An acidic protein surface with hydrophobic patches poses a double problem: a binder must cover the nonpolar side chains while leaving the nearby carboxylates with water or a polar partner. Such is the site on this target, a bacterial transcriptional activator domain-containing protein from Paenibacillaceae, of which the sequence may represent one domain. Binding has not been measured, and all structures and effects here are computed predictions.

Target: MGGNAVLAAGSLQRILAIAPESETDGRELIKLHLEAGNRNEALRVYWQLEQFIRDELGVAMEEETVRLYQQMRHQG

Starting design: MSEEEEIRAELLLAARRITKEMASTTKRIASFKKELKAVKNGEDSGLSPEERRERKRKVLRRIRDSEKKYKYLGKRYVETMALLEQ

The two are predicted to dock like this:
């Protein structure tokens, strides 16, 4: 992960701690981890996001987020 | 930066992210409502009656979920702004 990508990932991690419901920011962090080859970190972000969305909001994940997850599962 | 300044900066950041997500959710709701109208008007060619009914149910569920998320975001926004005004 390059210097700018590492700084961006750190900022998004802070944003998700503050706004855990943000699938927009969560997807961005997932993509940054995938670009860096950090598949396990990307999966961890997805699971944390899904847990909040399902447990606290009681709604389904947005389709775009689910597609990223399926992509991660098939590229293993 | 003092602890008070850090807390205020975090609240401002949260408010910005909440409004961005609210805008995204509004766009999704508008898009789903447009899709629902198209399904009701028969503008989706090639669907059987059962496929059309399933498409309608799916879109209605997405609208309902998105509206629930928007309501949550609105509550978070009010709470965040109240803390900023202390």
């Amino acid at each position: 992960m390059g210097g700018n990508a590492v700084l961006a990932a750190g900022s998004l991690q802070r944003i998700l701690a503050i706004a855990p419901e943000s699938e927009t920011d969560g997807r961005e962090l997932i993509k940054l981890h995938l670009e860096a080859g950090n598949r396990n970190e990307a999966l961890r972000v997805y699971w944390q996001l899904e847990q909040f969305i399902r447990d606290e909001l009681g709604v389904a994940m947005e389709e775009e987020t689910v597609r990223l997850y399926q992509q991660m599962r098939h590229q293993g | 930066m003092s602890e008070e300044e850090e807390i205020r900066a975090e609240l401002l950041l949260a408010a910005r992210r909440i409004t961005k997500e609210m805008a995204s959710t509004t766009k999704r709701i508008a898009s789903f409502k447009k899709e629902l109208k198209a399904v009701k008007n028969g503008e989706d060619s090639g669907l059987s009656p059962e496929e059309r009914r399933e498409r309608k149910r799916k879109v209605l569920r997405r609208i309902r979920d998105s509206e629930k998320k928007y309501k949550y975001l609105g509550k978070r926004y009010v709470e965040t702004m109240a803390l900023l005004e202390q």

The 86-residue minibinder engages the site with two helices. The first lies along the target's stretch from Arg14 to Asp25 and reaches its Glu62; the second meets the target's Glu21, Phe52 and the segment from Leu57 to Glu63. Both chains have a Glu21. Each mutant is built on, and compared with, the current lead, meaning the best design so far.

## Mutant 1: Arg62 to Gln

Binder Arg62, on the second helix, rests against target Glu63 and forms a salt bridge with it. Changing it to Gln is predicted to leave the stability of the complex about the same, and the starting design remains the lead. Gln62 hydrogen-bonds to target Glu63 while binder Lys58 picks up the salt bridge, which may offset the lost charge.

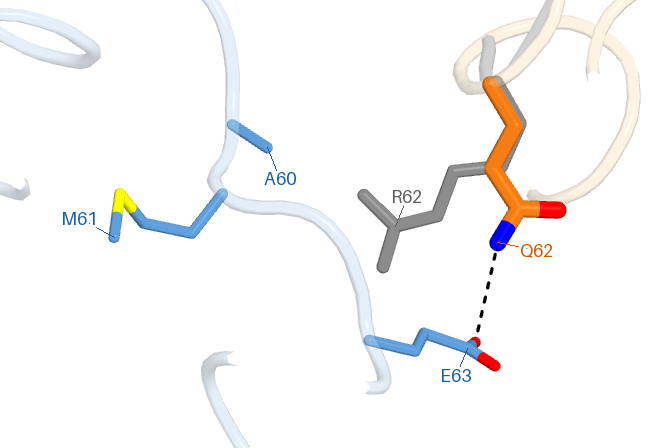
Binder Arg62 to Gln near target Ala60, Met61 and Glu63, with the old side chain gray, the new one orange and target residues blue. Each close-up shows one of several predicted models, with close polar atoms joined by dashes; the text goes by what most predictions agree on, which may be fewer bonds.

## Mutant 2: Glu21 to Tyr

On the first helix, binder Glu21 hydrogen-bonds to target Ser22, Thr24 and the backbone of Glu23, despite the like charge of target Glu62 nearby. Tyr here is predicted to destabilize the complex severely. The mutant has no reliable docked arrangement. A bulky phenol probably cannot reproduce the carboxylate's hydrogen bonds.

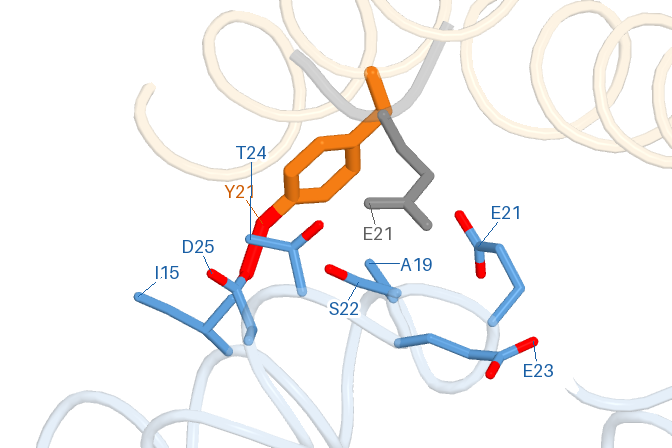
Binder Glu21 to Tyr, with target Ser22, Glu23 and Thr24.

## Mutant 3: Leu73 to Tyr

Binder Leu73, on the second helix, leans on target Glu21. Strong destabilization is predicted when it becomes Tyr. The binder's placement is too uncertain to read contacts from, but a rigid aromatic ring may fit poorly here.

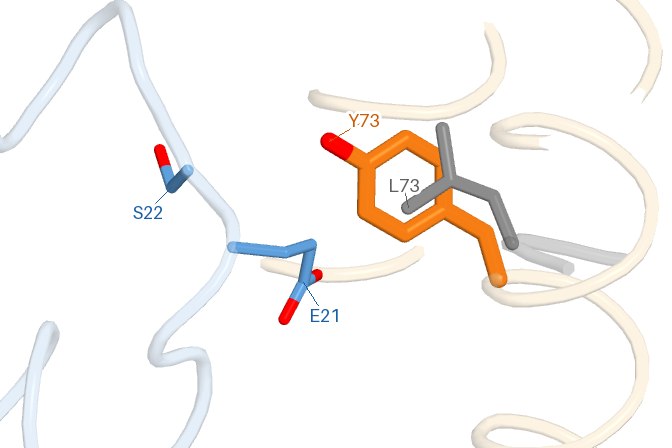
Binder Leu73 to Tyr beside target Glu21 and Ser22.

## Mutant 4: Ala14 to Ser, Asp65 to Asn

Binder Ala14 touches target Ile18, while binder Asp65 lies against target Val59 and hydrogen-bonds to the backbone of Ala60. Together the edits are predicted to destabilize the complex greatly, leaving no dependable binding geometry. Ser brings a hydroxyl to a nonpolar contact, and Asn trades a charged acceptor for an amide; either could be responsible.

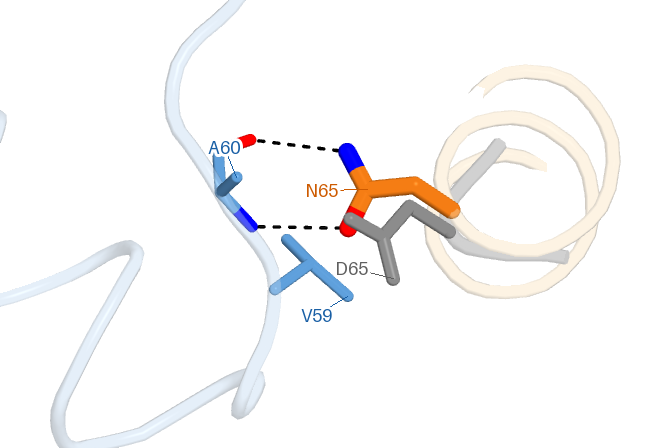
Binder Asp65 to Asn, with target Val59 and Ala60.

## Mutant 5: Glu10 to Asp, Tyr72 to Trp

Binder Glu10 forms a salt bridge with target Arg14, and binder Tyr72 sits against target Glu21, Phe52 and Leu57. This pair of edits is predicted to stabilize the complex, and the mutant becomes the current lead.

Asp10 keeps the bridge and also touches target Ile18. Trp72 has the same neighbours as Tyr, while binder Lys69 loses a hydrogen bond to the backbone of target Glu21. The larger indole may cover the hydrophobic patch better, or the shorter acid may fit more closely, but the effects cannot be separated.

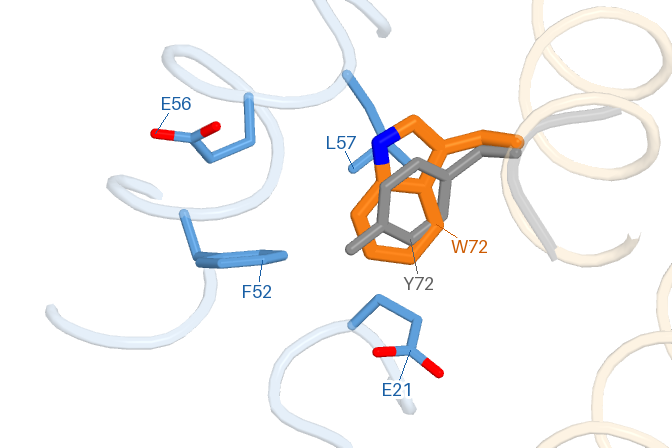
Binder Tyr72 to Trp among target Glu21, Phe52, Glu56 and Leu57.

## Mutant 6: Arg28 to Trp

From the first helix, binder Arg28 lies along target Glu62 and pairs with its charge. With Trp in its place, the prediction is a much less stable complex, and no trustworthy docking emerges. The likely cost is replacing a flexible cation with a neutral ring beside an acidic cluster.

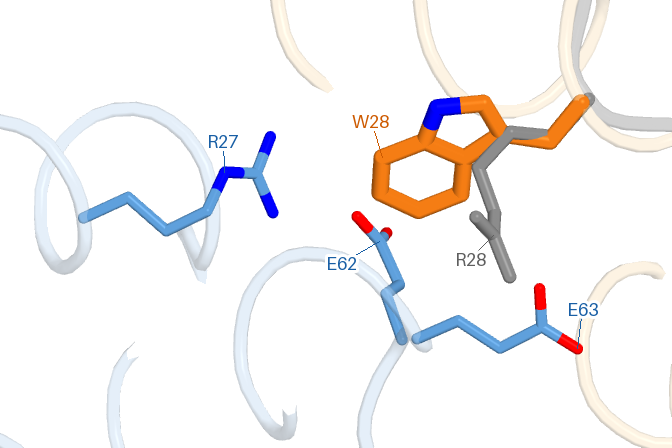
Binder Arg28 to Trp, overlaid on the earlier design's pose, near target Arg27, Glu62 and Glu63.

## Mutant 7: Asp10 to Leu, Glu21 to Asn

Binder Asp10 contacts target Arg14 and Ile18, and binder Glu21 bonds to the target's Ser22 to Thr24 segment. The double mutant is predicted to destabilize the complex and is set aside.

Leu10 touches target Arg14 but cannot form a salt bridge. Asn21 still hydrogen-bonds to target Ser22 and Thr24, yet loses the Glu23 backbone. These losses, in unknown proportion, seem to outweigh any relief of repulsion from target Glu62.

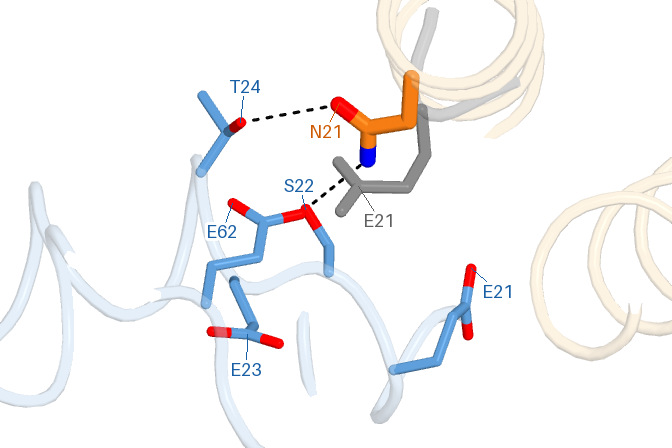
Binder Glu21 to Asn, with target Ser22, Glu23, Thr24 and Glu62.

## Mutant 8: Leu13 to Phe, Asp65 to Glu

In the current lead, binder Leu13 meets target Ile18, and binder Asp65 contacts target Val59 and the Ala60 backbone. Enlarging both is predicted to destabilize the complex. Phe13 contacts target Ile15 instead of Ile18, and Glu65 keeps Val59 but loses the backbone bond. Either side chain may overshoot its original partner.

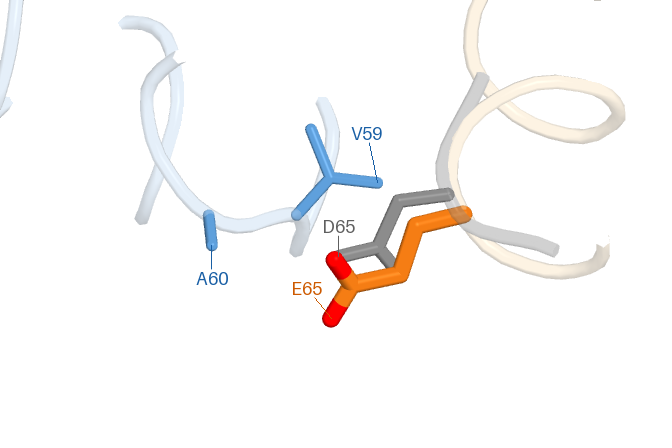
Binder Asp65 to Glu beside target Val59 and Ala60.

## Mutant 9: Glu21 to Arg

This edit reverses the charge of binder Glu21, which bonds to the target's Ser22 to Thr24 segment near Glu62. A large destabilization is predicted, with no well-defined binding mode. Arg could in principle attract target Glu62, but it donates hydrogen bonds where the site apparently needs an acceptor.

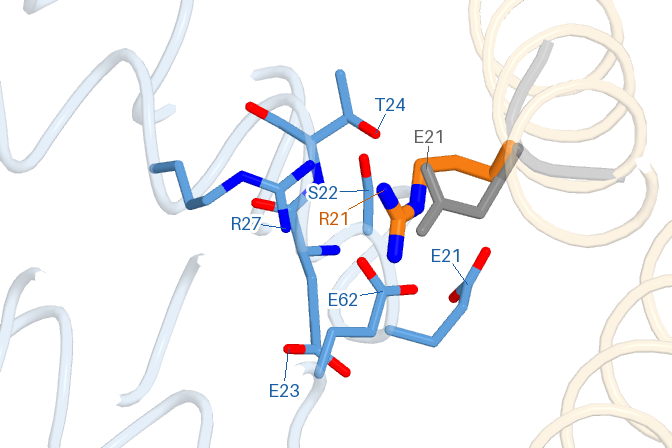
Binder Glu21 to Arg, superposed on the earlier design's pose, with target Ser22, Thr24, Arg27 and Glu62.

## Mutant 10: Leu13 to Ile

Binder Leu13 rests on target Ile18. Its isomer Ile is predicted to stabilize the complex, and the edit is carried forward. Ile13 touches the same residue, so the contacts do not explain the gain; branching nearer the backbone may simply fit better.

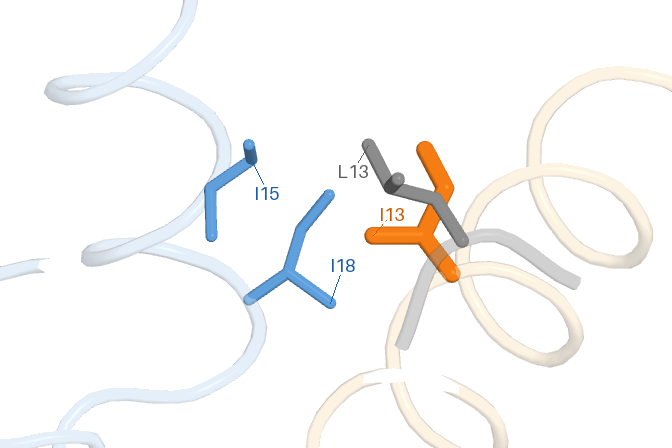
Binder Leu13 to Ile, with target Ile15 and Ile18.

## Mutant 11: Glu21 to Ile, Arg28 to Ala

Binder Glu21 hydrogen-bonds to target Thr24 and the Glu23 backbone, while binder Arg28 now bridges to target Glu62 and Glu63. The two edits are predicted to destabilize the complex sharply, and the binder cannot be placed with confidence. Neither new side chain can make polar bonds, and both losses may contribute.

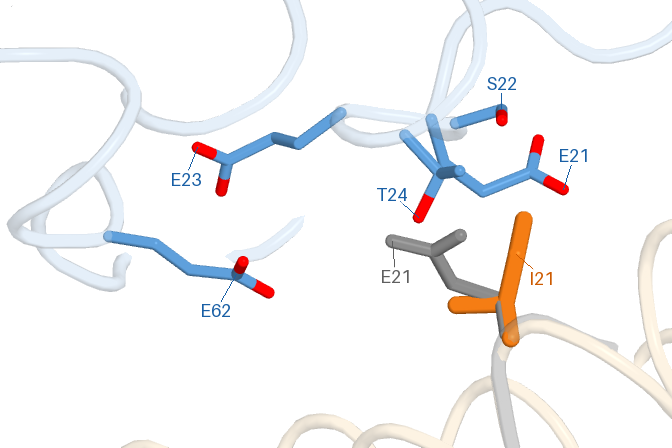
Binder Glu21 to Ile, set onto the earlier design's pose, near target Ser22, Glu23 and Thr24.

## Mutant 12: Lys20 to Val

Binder Lys20, on the first helix, only grazes target Thr24. Val here is predicted to stabilize the complex, giving a new lead.

Val20 has no persistent target contact. Next door, binder Glu21 gains hydrogen bonds to target Ser22 and the Thr24 backbone while losing the Glu23 backbone. The benefit may therefore be indirect, through the positioning of this neighbour.

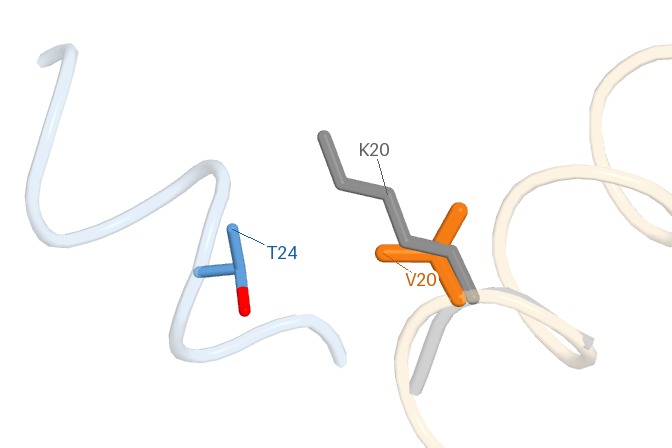
Binder Lys20 to Val near target Thr24.

## Mutant 13: Lys69 to Leu, Arg76 to Ser

On the second helix, binder Lys69 pairs with target Glu23 and Glu62 and touches Leu57, while binder Arg76 pairs with target Glu21. Removing both charges is predicted to destabilize the complex heavily. No credible docked structure remains, plausibly because the target's acids lose their counterions, though neither edit is tested alone.

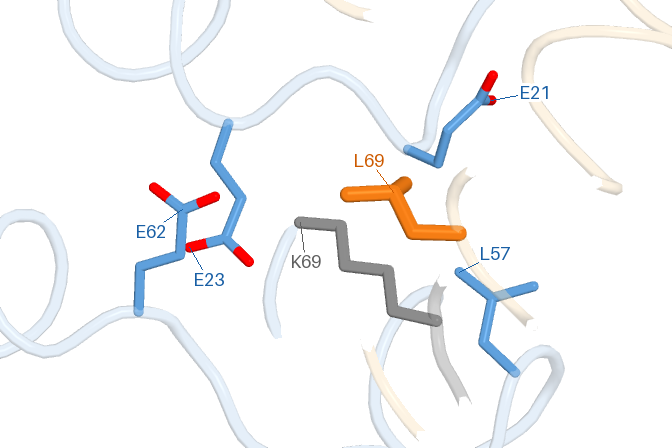
Binder Lys69 to Leu among target Glu21, Glu23, Leu57 and Glu62.

## Mutant 14: Asp10 to Phe

Binder Asp10 bridges to target Arg14 and touches Ile18. Substituting Phe is predicted to destabilize the complex, so Asp stays.

The ring contacts target Arg14, Ile15 and Ile18, but the salt bridge is gone. Binder Ile13 leaves target Ile18 and binder Arg17 leaves target Ala19, although other contacts form, including binder Ala14 with target Ile18. The added nonpolar surface apparently does not repay the lost ion pair and shifted packing.

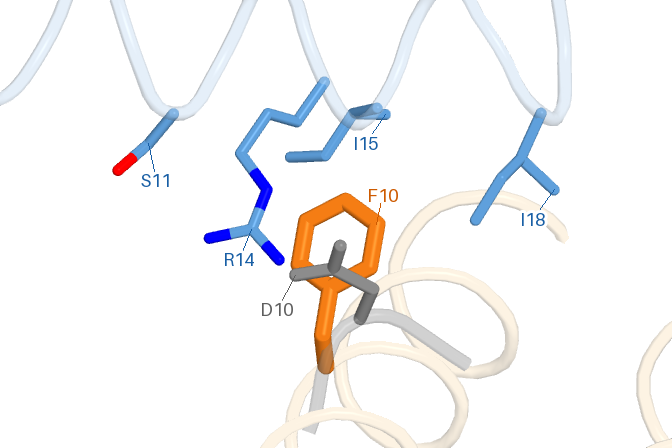
Binder Asp10 to Phe, with the old binder laid onto the new pose, beside target Arg14, Ile15 and Ile18.

## Mutant 15: Arg28 to Gln, Leu73 to Phe

Binder Arg28 lies against target Glu62 and bridges to Glu63; binder Leu73 touches target Glu21. The prediction for this mutant is a greatly destabilized complex.

Gln28 makes no lasting target contact, while Phe73 meets target Glu21 and Ser22. The first helix also repacks, with binder Asp10 and Ile13 losing target Ile18. Both the missing cation and the added ring are suspects, given the earlier single edits at these positions.

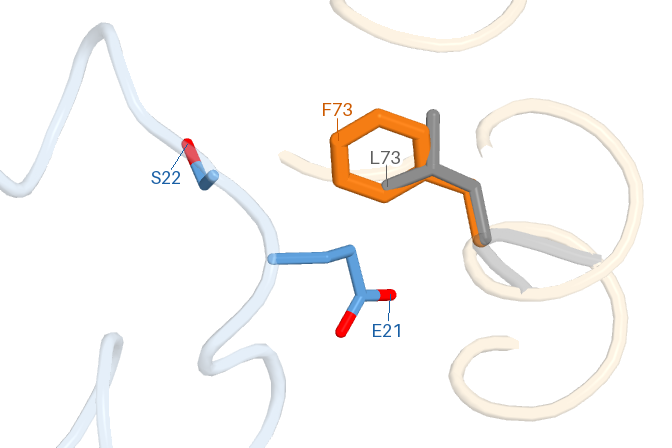
Binder Leu73 to Phe, with the old binder overlaid on the new pose, near target Glu21 and Ser22.

## Mutant 16: Ala9 to Glu, Ala14 to Leu

Binder Ala9 has no regular partner on the target, and binder Ala14 now only brushes target Ile18. Stabilization of the complex is predicted, and both edits enter the current lead.

Leu14 packs against target Ile18 and Ala19, Glu9 lightly touches target Arg14, and binder Glu21 regains the target's Glu23 backbone. Fuller hydrophobic coverage is a plausible reason, but attraction between the new acid and target Arg14 may also help.

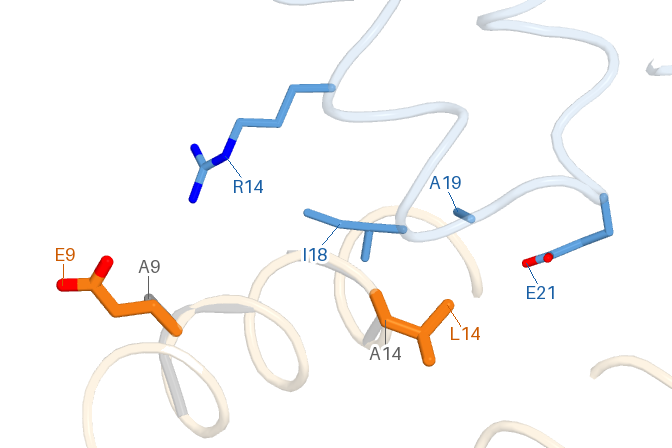
Binder Ala14 to Leu and Ala9 to Glu, with target Arg14, Ile18 and Ala19.

## Mutant 17: Asp10 to Glu, Arg17 to His

Binder Asp10 contacts target Arg14 and Ile18. Binder Arg17 lies across target Ile15 and Ala19 and forms a salt bridge with Asp25. These edits are predicted to destabilize the complex drastically, with the docking left unresolved. Since Glu10 bridged to target Arg14 in the starting design, the shorter, mostly neutral His is the likelier cause, though it is not isolated.

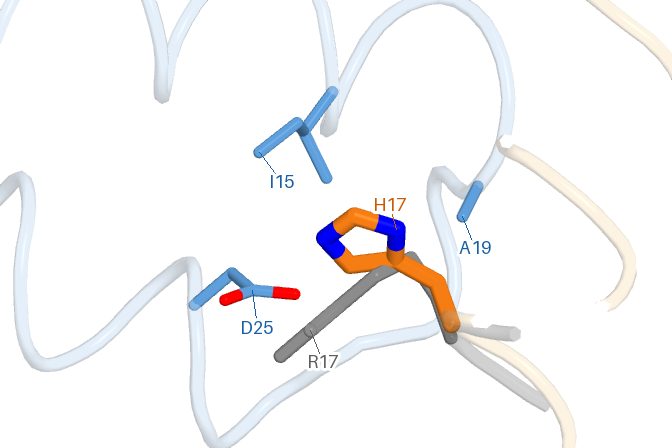
Binder Arg17 to His, with target Ile15, Ala19 and Asp25.

## Mutant 18: Arg28 to Lys

In the current lead, binder Arg28 both contacts and pairs with target Glu62. Lys is predicted neither to stabilize nor to destabilize the complex appreciably, and Arg is retained. Lys28 still touches target Glu62 but bridges to Glu64, close to the like charge of target Arg27. Positive charge seems to matter more here than the particular acid it reaches.

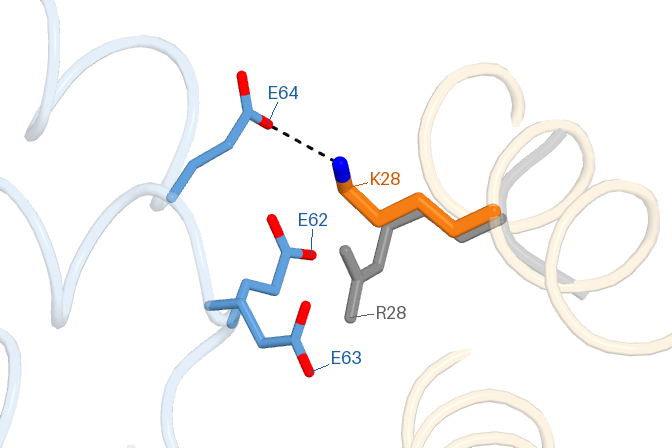
Binder Arg28 to Lys beside target Glu62, Glu63 and Glu64.

## What the target asks of a binder

The best design overall is mutant 16, whose complex is confidently modelled and predicted to be far more stable than the starting one. It carries Ala9 to Glu, Glu10 to Asp, Leu13 to Ile, Ala14 to Leu, Lys20 to Val and Tyr72 to Trp.

Final design: MSEEEEIREDLLILARRITVEMASTTKRIASFKKELKAVKNGEDSGLSPEERRERKRKVLRRIRDSEKKYKWLGKRYVETMALLEQ

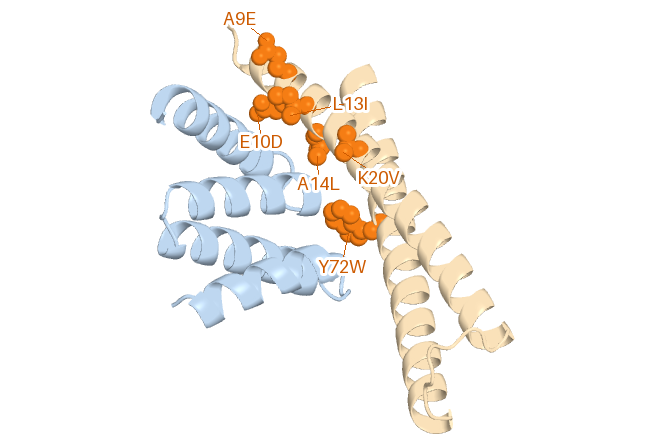
The whole final complex, with the target pale blue, the binder pale orange and side chains that differ from the start as orange spheres.

On the binder's first helix, the predictions favor an acid at position 10 facing target Arg14, and aliphatic side chains at 13 and 14 around target Ile18. They favor binder Arg17 reaching target Asp25, Val over Lys at 20, and Glu at 21 to accept hydrogen bonds from the target's Ser22 to Thr24 segment. Position 28 suits a flexible cation, Arg or Lys, beside target Glu62.

On the second helix, the favored design places Asp65 at the target's Ala60 backbone, Lys68 against target Val59, and Lys69 between target Glu23 and Glu62. Binder Trp72 covers target Phe52 and Leu57 and hydrogen-bonds to the Glu56 backbone. Evidence for positions 9, 14, 17, 65, 69 and 72 comes only from paired edits, and position 68 is untested. Binder position 62 tolerates Gln.

The predictions argue against replacing binder Glu21, placing aromatic rings at binder positions 10, 28 or 73, and removing the cations at 28 or at 69 and 76 together. They favor nonpolar side chains fitted to the hydrophobic patches, with the surrounding polar network preserved.